Biochemist: The target is the SseB protein N-terminal domain-containing protein from Planctomycetota.

Target sequence: MEFVSESEVNEVLSSQGIEHDPRGDEKIFLKMNAGDEHVRLHLSTAESPVEPADGATVISVEMERLPQVIEHIIHLLHMDQILLVPVGKWRKVFDAVAFSLAENEDWQEIDAAATVELNTRDPLLCEPQDFHTLIALIGALMNDADSEGQGMLMISPAAPILIEVNPAGAIRIDLGNQVLADELEDAFVR

Starting minibinder: GLTFEEFAEQVIEEIEEMIEFAEKQREKAKREGDEEAEEILEKYIFMLERRHEKFVDVLERLLENQ

The two are predicted to dock like this:
């Protein structure tokens, strides 16, 4: 996993039709432009206070299984590269997972290298060799009692895929074409 | 917004508080005989101390370049 420039992700967002939703000063919100091919999925636990978007297909999942469900989605959508963007700044994410991942050597190498990036939203670029660390990070975020500001956005540089991990027990999935949606609907909605 | 110098100073102060709290929790775990919690807290404190040293080094270099 390596930090890349936020300007690079802004070009990806523009090419995928993903926009900033101006809801807050200290947090970013991303939305995919509505179109005929826009598909919305909402995976949540029974206890989650997070409301699904209008028109989202809602799938019930258990908190313990959310990391595994994300791993399965990454595979089904053939995601070879993932840009991770924190909803707040990286400092909040690194602090939230610090205790849970203190024994995770791969994460500790990333933690050891991060300085200026902690005060930014510069994306972490993940490739397939990083996915086990990515899933561990998601698991640690979902186990954090303080969910405010620790949300994570996952963006594909190659396809119109936006995933938002909410530590309050929800995962939002926005897909910009029906072929991608068919891959997931065949697996989850059948 | 904060300059990076101001951010680094804030991080250093907050890490010192986190270490203080974590050391108290480790001593509590030791008194209660919870060896698993004590070991986890030792690794957490080690990570915090590494992060603290890194930011102190960064801040010192910034002040020298001013």
């Amino acid at each position: 996993m390596e930090f890349v420039s936020e300007s690079e992700v802004n070009e990806v967002l523009s090419s995928q039709g993903i926009e900033h939703d101006p809801r807050g000063d200290e947090k970013i919100f991303l939305k995919m432009n509505a179109g005929d091919e826009h598909v919305r999925l909402h995976l949540s636990t029974a206890e989650s206070p997070v409301e699904p978007a209008d028109g989202a297909t809602v799938i019930s999942v258990e908190m313990e299984r959310l990391p595994q469900v994300i791993e399965h989605i990454i595979h089904l959508l053939h995601m070879d590269q993932i840009l991770l963007v924190p909803v707040g700044k990286w400092r909040k994410v690194f602090d939230a997972v610090a205790f849970s991942l203190a024994e995770n050597e791969d994460w500790q190498e990333i933690d050891a290298a991060a300085t200026v990036e902690l005060n930014t939203r510069d994306p972490l670029l993940c490739e397939p060799q990083d996915f086990h660390t990515l899933i561990a990070l998601i698991g640690a975020l979902m186990n954090d009692a303080d969910s405010e500001g620790q949300g994570m956005l996952m963006i594909s540089p190659a396809a119109p895929i936006l995933i938002e991990v909410n530590p309050a027990g929800a995962i939002r999935i926005d897909l910009g074409n029906q072929v991608l949606a068919d891959e997931l609907e065949d697996a989850f909605v059948r | 917004g904060l300059t990076f110098e101001e951010f680094a100073e804030q991080v250093i102060e907050e890490i010192e508080e986190m270490i203080e709290f974590a050391e108290k929790q480790r001593e509590k775990a030791k008194r209660e005989g919870d060896e698993e919690a004590e070991e986890i807290l030792e690794k957490y404190i080690f990570m915090l101390e590494r992060r603290h040293e890194k930011f102190v080094d960064v801040l010192e270099r910034l002040l020298e370049n001013q």

Structural biologist: Every structure and binding outcome here is a computed prediction, and none has been measured.

Biochemist: Does I40K in the binder compromise recognition of the target?

Structural biologist: No, predicted recognition improves. In the binder's second helix, I40 rests against target F99, and lysine keeps that contact while reaching S100. Its long stem can probably cover the ring and leave the charged tip in water. This mutant becomes the baseline.

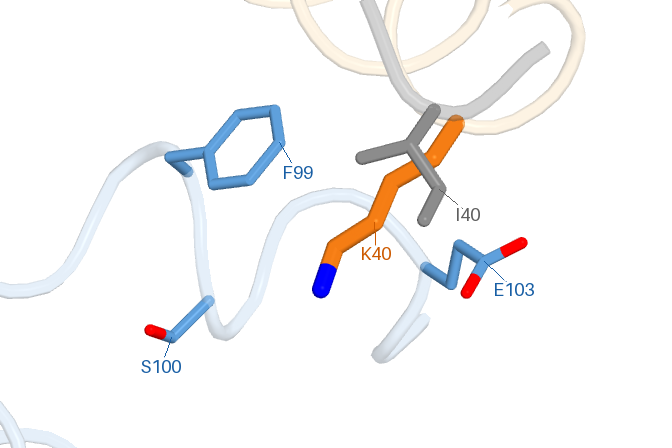
I40K near target F99, S100 and E103, with the old side chain gray, the new one orange and target residues blue. Here and below, any dashes link polar atoms that lie close in one sampled model; some don't hold up in repeat predictions, and the text doesn't count them.

Biochemist: Tell me whether F4D+E35K leaves binding better or worse than the baseline.

Structural biologist: Better, in the prediction. F4, early in the first helix, lies against target T115 and V116. Aspartate retains only V116, while binder V58 picks up contact with T115. Position 35, in the second helix, has no stable contact with either side chain. Aspartate often suits the start of a helix, but neither mutation can take the credit alone. Both join the baseline.

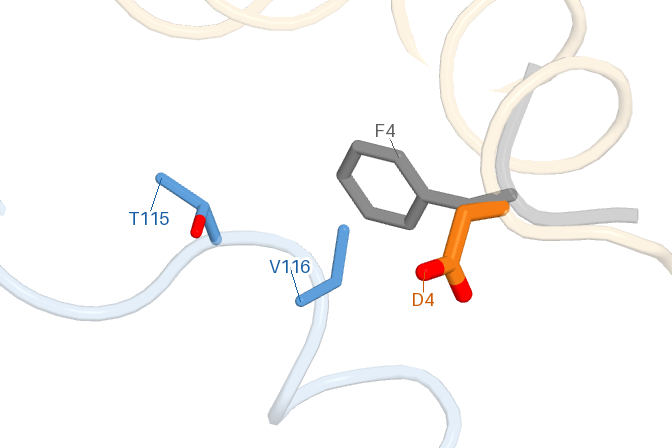
F4D beside target T115 and V116.

Biochemist: Describe the binding consequence of F7Q+K54L or two.

Structural biologist: Steep predicted decline, with no reliable bound arrangement. In the baseline, F7 on the first helix nestles against target R91, L118 and N119. K54 on the second hydrogen-bonds to the backbone of target D111, A112 and A114 and touches T115. Glutamine lacks the ring and leucine lacks the amino group, so either loss could matter.

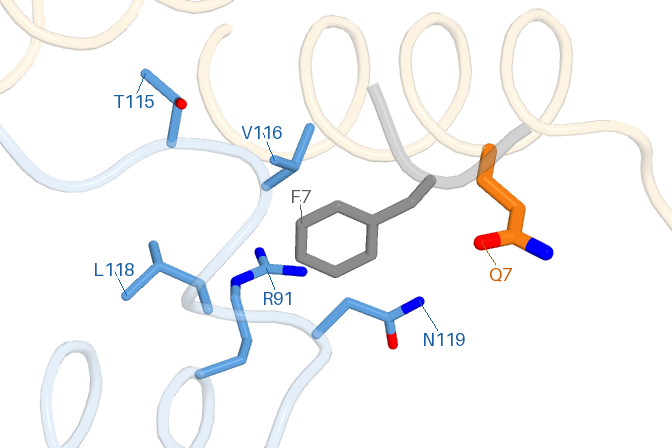
F7Q overlaid on the earlier pose, with target R91, L118 and N119.

Biochemist: Does F7E by itself compromise recognition?

Structural biologist: Yes, modelled recognition suffers. Glutamate makes no lasting contact where the ring sat. Binder D4 also loses target V116, and F55 and V58 lose T115, although K40 gains target E103. I infer that F7 seats this end of the binder, and that a negative charge is no substitute even with target R91 in the original pocket.

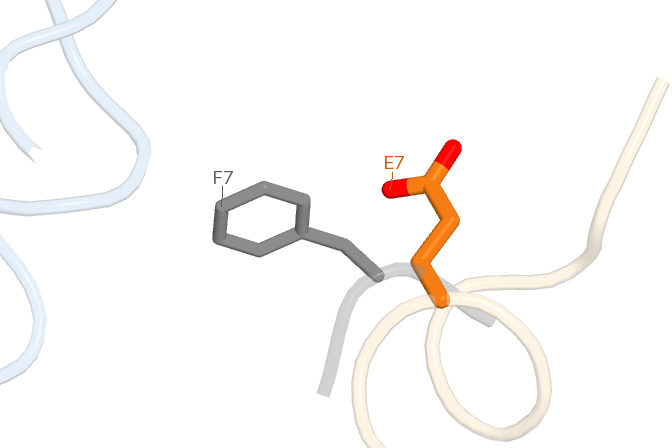
F7E with the old binder overlaid on the new pose, and no target residue near enough to draw.

Biochemist: Is binding better or worse with K43H+V58I?

Structural biologist: Much worse, as computed, and no convincing complex forms. Both positions are in the second helix, where K43 lies against target E103 and V58 against T115. Histidine is shorter than lysine and mostly neutral, while isoleucine adds bulk to a possibly snug site. I cannot separate their effects.

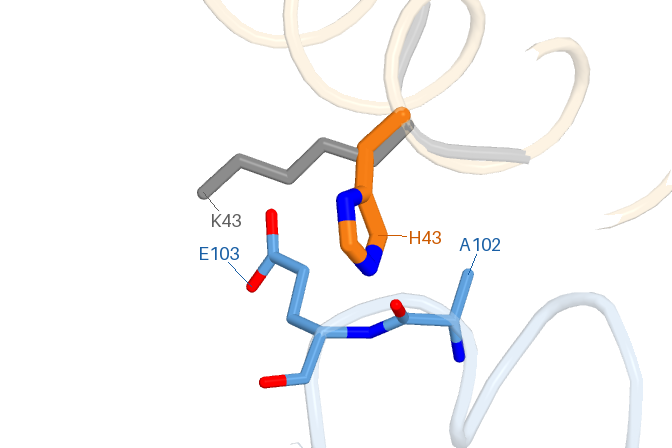
K43H overlaid on the earlier pose, with target A102 and E103.

Biochemist: Briefly, what is the consequence of E14Y+V58N?

Structural biologist: A large predicted decline, again without a dependable pose. E14, in the first helix, forms a salt bridge with target R91 that tyrosine cannot reproduce. Asparagine puts a polar amide where V58 offers a nonpolar surface to target T115. Either could be responsible.

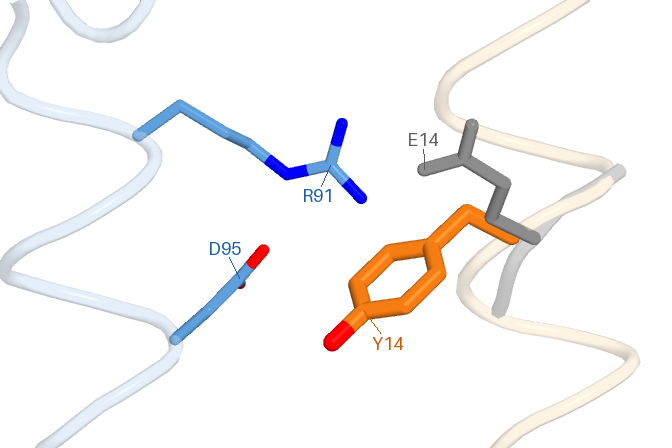
E14Y overlaid on the earlier pose, with target R91 and D95.

Biochemist: Does K54L alone compromise recognition?

Structural biologist: Yes, severely, according to the prediction, which finds no trustworthy placement for the binder. Leucine cannot donate the hydrogen bonds that K54 makes to the target backbone at D111, A112 and A114. Those bonds probably help position this baseline, where a target helix gives way to a loop. This mutation could suffice to explain the F7Q+K54L result.

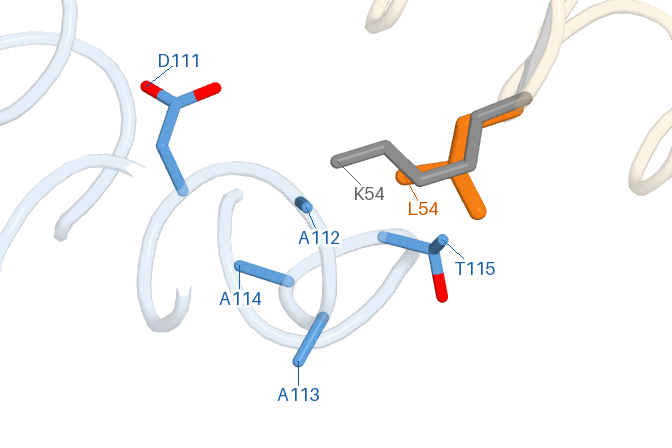
K54L overlaid on the earlier pose, with target D111, A112, A114 and T115.

Biochemist: Tell me whether M18W+K43A binds better or worse than the baseline.

Structural biologist: Better, by prediction. M18 in the first helix has no consistent target contact, whereas tryptophan reaches D95. Alanine at 43 trades target E103 for A102, which binder M47 now touches too. Binder R50 gives up a hydrogen bond to target Q108 and gains a salt bridge with E109. The large ring may fill a gap while the small alanine lets the helix settle, though their shares are unknown. Both carry forward into the baseline.

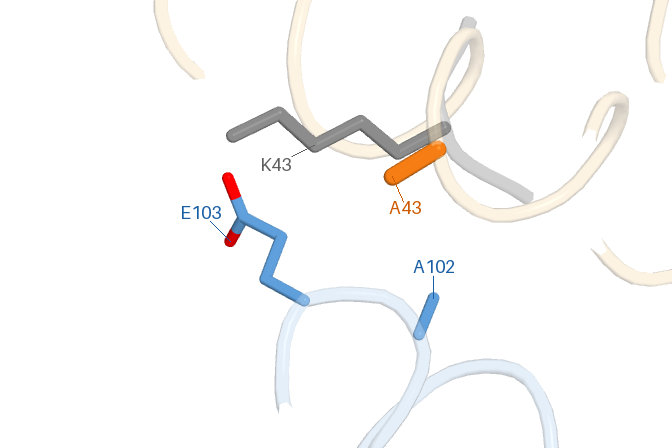
K43A beside target A102 and E103.

Biochemist: Sum up the consequence of A37L+K54L.

Structural biologist: A predicted decline. A37 in the second helix makes no regular contact, and leucine there only grazes target F99. In this baseline K54 merely brushes target A112 and T115, and L54 sits more firmly against them. The contacts therefore do not explain the drop, although it agrees with the earlier cost of K54L.

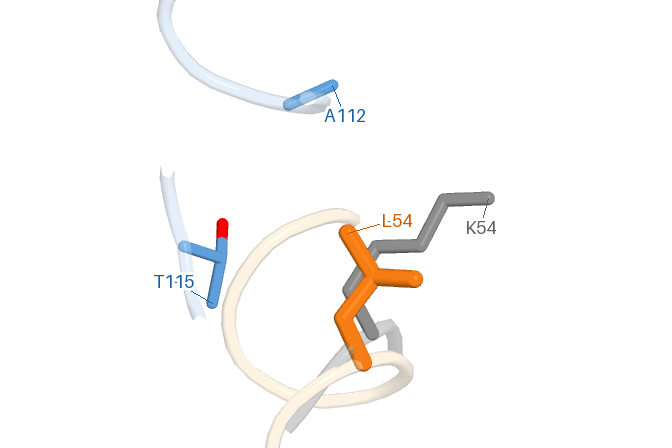
K54L beside target A112 and T115.

Biochemist: Does M47L+K54L compromise recognition?

Structural biologist: Yes, computed recognition weakens. In the middle of the second helix, M47 spreads across target A98, A102, Q108 and D111, but the shorter, branched leucine keeps only A98 and D111. L54 again meets A112 and T115, and binder R51 gains a hydrogen bond to the backbone of target F94. Meanwhile binder D4 loses V116, and F7 loses R91 and L118. Methionine's reach may matter, but K54L clouds that reading.

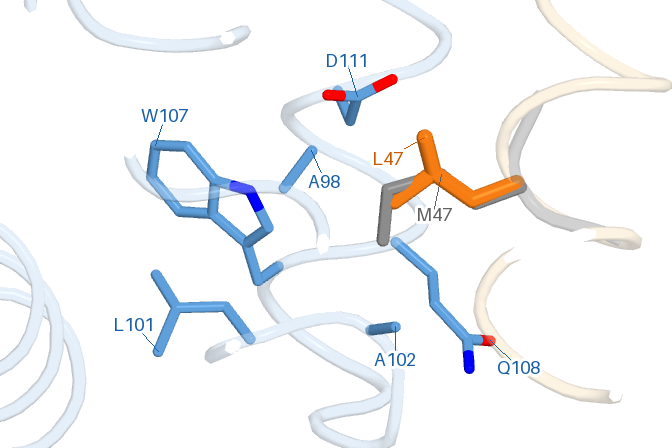
M47L among target A98, A102, Q108 and D111.

Biochemist: Where does F7L+V11M leave binding, better or worse?

Structural biologist: Worse, in the model. Leucine at 7 holds on to target N119 but loses R91 and L118. One helical turn along, methionine touches R91 just as V11 does, and binder R51 again gains the bond to target F94's backbone. The lost contacts suggest that being hydrophobic is not enough at 7, though V11M may contribute.

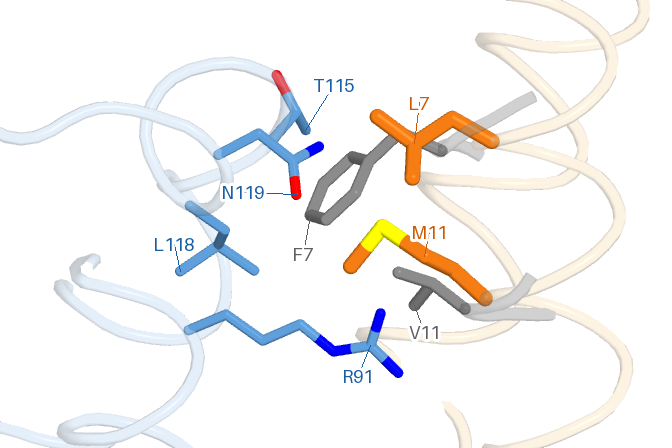
F7L+V11M near target R91, L118 and N119.

Biochemist: In brief, what follows from F7H+A43K?

Structural biologist: A sharp predicted decline, with no credible docking. Histidine offers target R91, L118 and N119 a smaller, more polar ring than F7. Lysine restores a long side chain where A43 meets target A102. Earlier baselines bind in the models with K43, so I suspect F7H more, but this mutant does not isolate it.

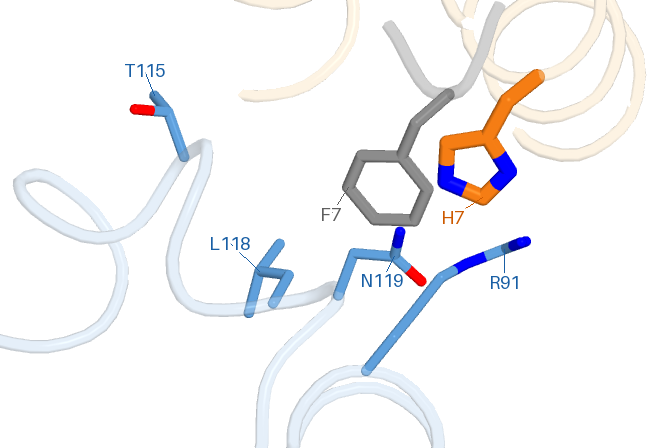
F7H near target R91, T115, L118 and N119.

Biochemist: Does V11D+R51M compromise recognition?

Structural biologist: Yes, predicted recognition is badly compromised, and the binder's position becomes uncertain. R51 in the second helix forms salt bridges with target D95 and D111, so methionine would leave those acids without their partner. Aspartate at 11 also replaces a nonpolar contact with target R91 and is less favorable within a helix. Both could contribute.

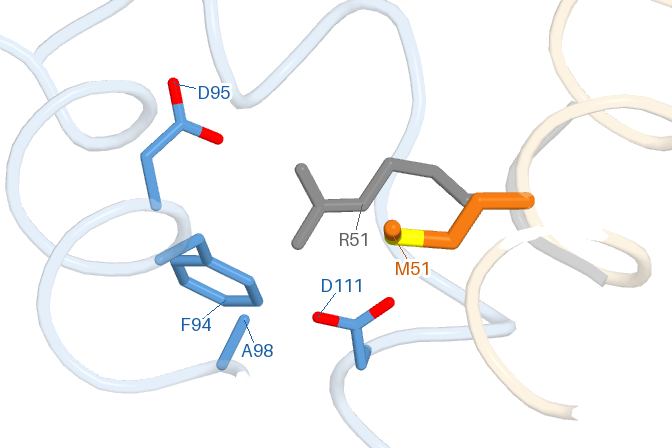
R51M overlaid on the earlier pose, with target F94, D95, A98 and D111.

Biochemist: Tell me whether D4W+K40F is better or worse than the baseline.

Structural biologist: Far worse, as predicted. W4 keeps target V116 and adds N119, while F40 keeps F99, S100 and E103 and adds A102. Elsewhere, binder M47 loses A102, R50 loses its salt bridge to E109, and binder E14 comes close to the like-charged target D95. The bulky rings may shift the binder, gaining local contact at the expense of charge pairing.

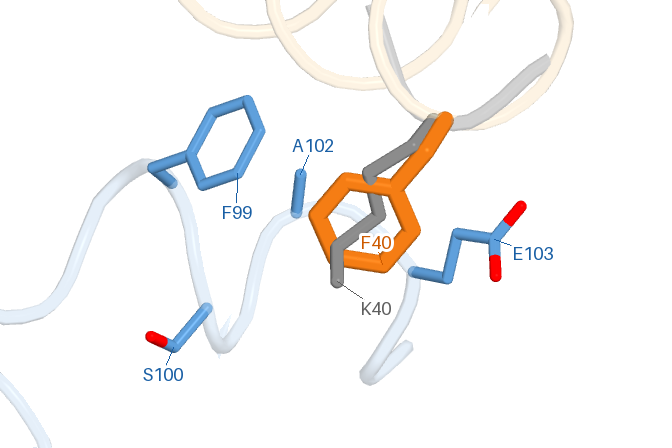
K40F beside target F99, S100, A102 and E103.

Biochemist: What is the consequence of D4Y?

Structural biologist: Decline, the prediction says. Tyrosine touches target V116 just as aspartate does, so the contacts give no explanation. Still, the mutants that introduce tyrosine or tryptophan here both lose ground, and the one that removes phenylalanine gains. Perhaps this position favors a small or acidic residue.

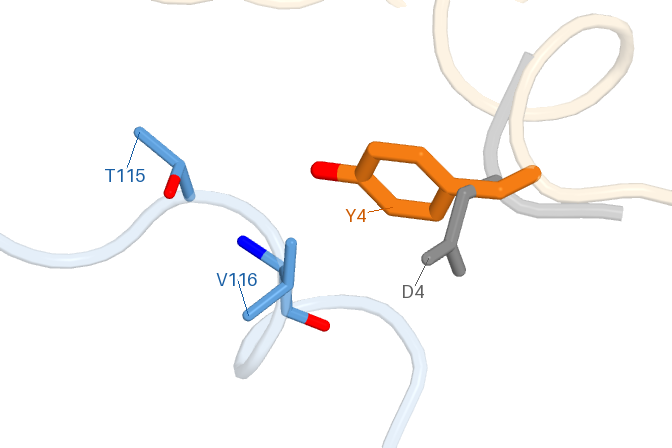
D4Y beside target T115 and V116.

Biochemist: Does E14D+E39P compromise recognition?

Structural biologist: No, predicted recognition is about the same. The shorter aspartate preserves the salt bridge to target R91, suggesting that charge matters more than length at 14. Position 39 only skims target E103 before and after. Proline often disrupts helices, yet the pair shows no clear cost. The baseline stays as it is.

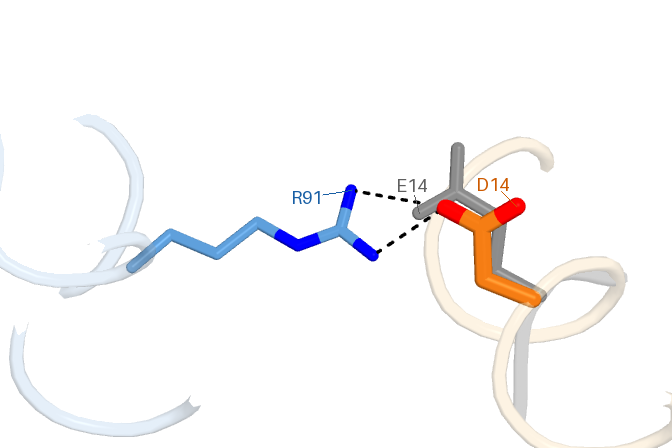
E14D beside target R91.

Biochemist: Is R50N+R51Q better or worse for binding?

Structural biologist: Much worse in the prediction, with no well-defined complex. In the baseline, R50 pairs with target E109, and R51 with D95 and D111. The shorter, neutral amides can hydrogen-bond but cannot balance those charges. Both mutants lacking R51 fare very poorly, which points to its importance, although each carries another mutation.

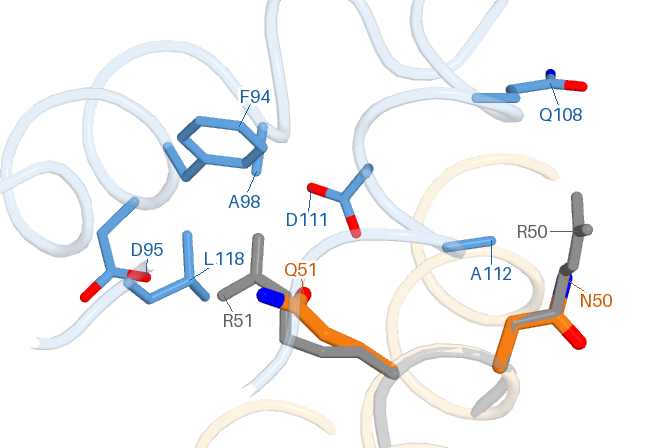
R50N+R51Q overlaid on the earlier pose, with target D95, Q108 and D111.

Biochemist: Which design comes out best overall?

Structural biologist: The one carrying F4D+M18W+E35K+I40K+K43A. It is predicted to bind far better than the starting design, with a confidently modelled interface.

Final sequence: GLTDEEFAEQVIEEIEEWIEFAEKQREKAKREGDKEAEEKLEAYIFMLERRHEKFVDVLERLLENQ

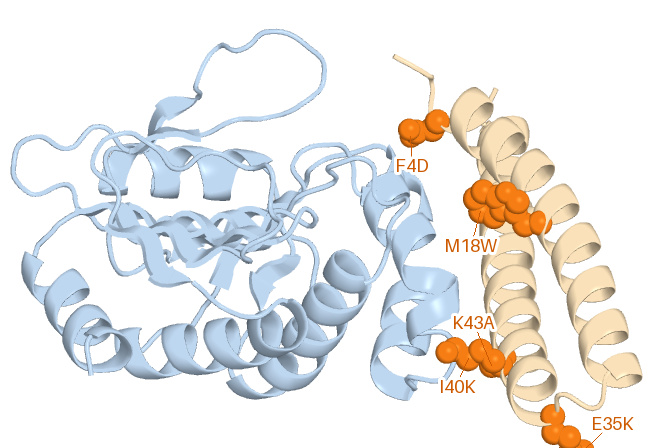
The final complex, with the target pale blue, the binder pale orange and side chains that differ from the start as orange spheres.

Biochemist: What does this target want from a binder?

Structural biologist: The predictions favor nonpolar contacts supported by matched charges. On the binder's first helix, they favor phenylalanine at 7 against target R91, L118 and N119, with valine at 11 and an acid at 14 also meeting R91. Tryptophan at 18 reaches target D95, and arrives together with a small alanine at 43 facing A102.

On the second helix, they favor arginines at 50 and 51 for target E109, D95 and D111, lysine at 40 along F99, and flexible methionine at 47 across A98 and its neighbors. Binder L41 and Y44 cover F99, and F55 and V58 cover T115, though none of these is changed alone.

The predictions argue against glutamate at 7, leucine at 54 and tyrosine at 4, each unfavorable by itself. From paired mutations, they also caution against other replacements for F7, neutralizing the arginines, and adding bulky rings at 4 and 40 merely to touch more of the target.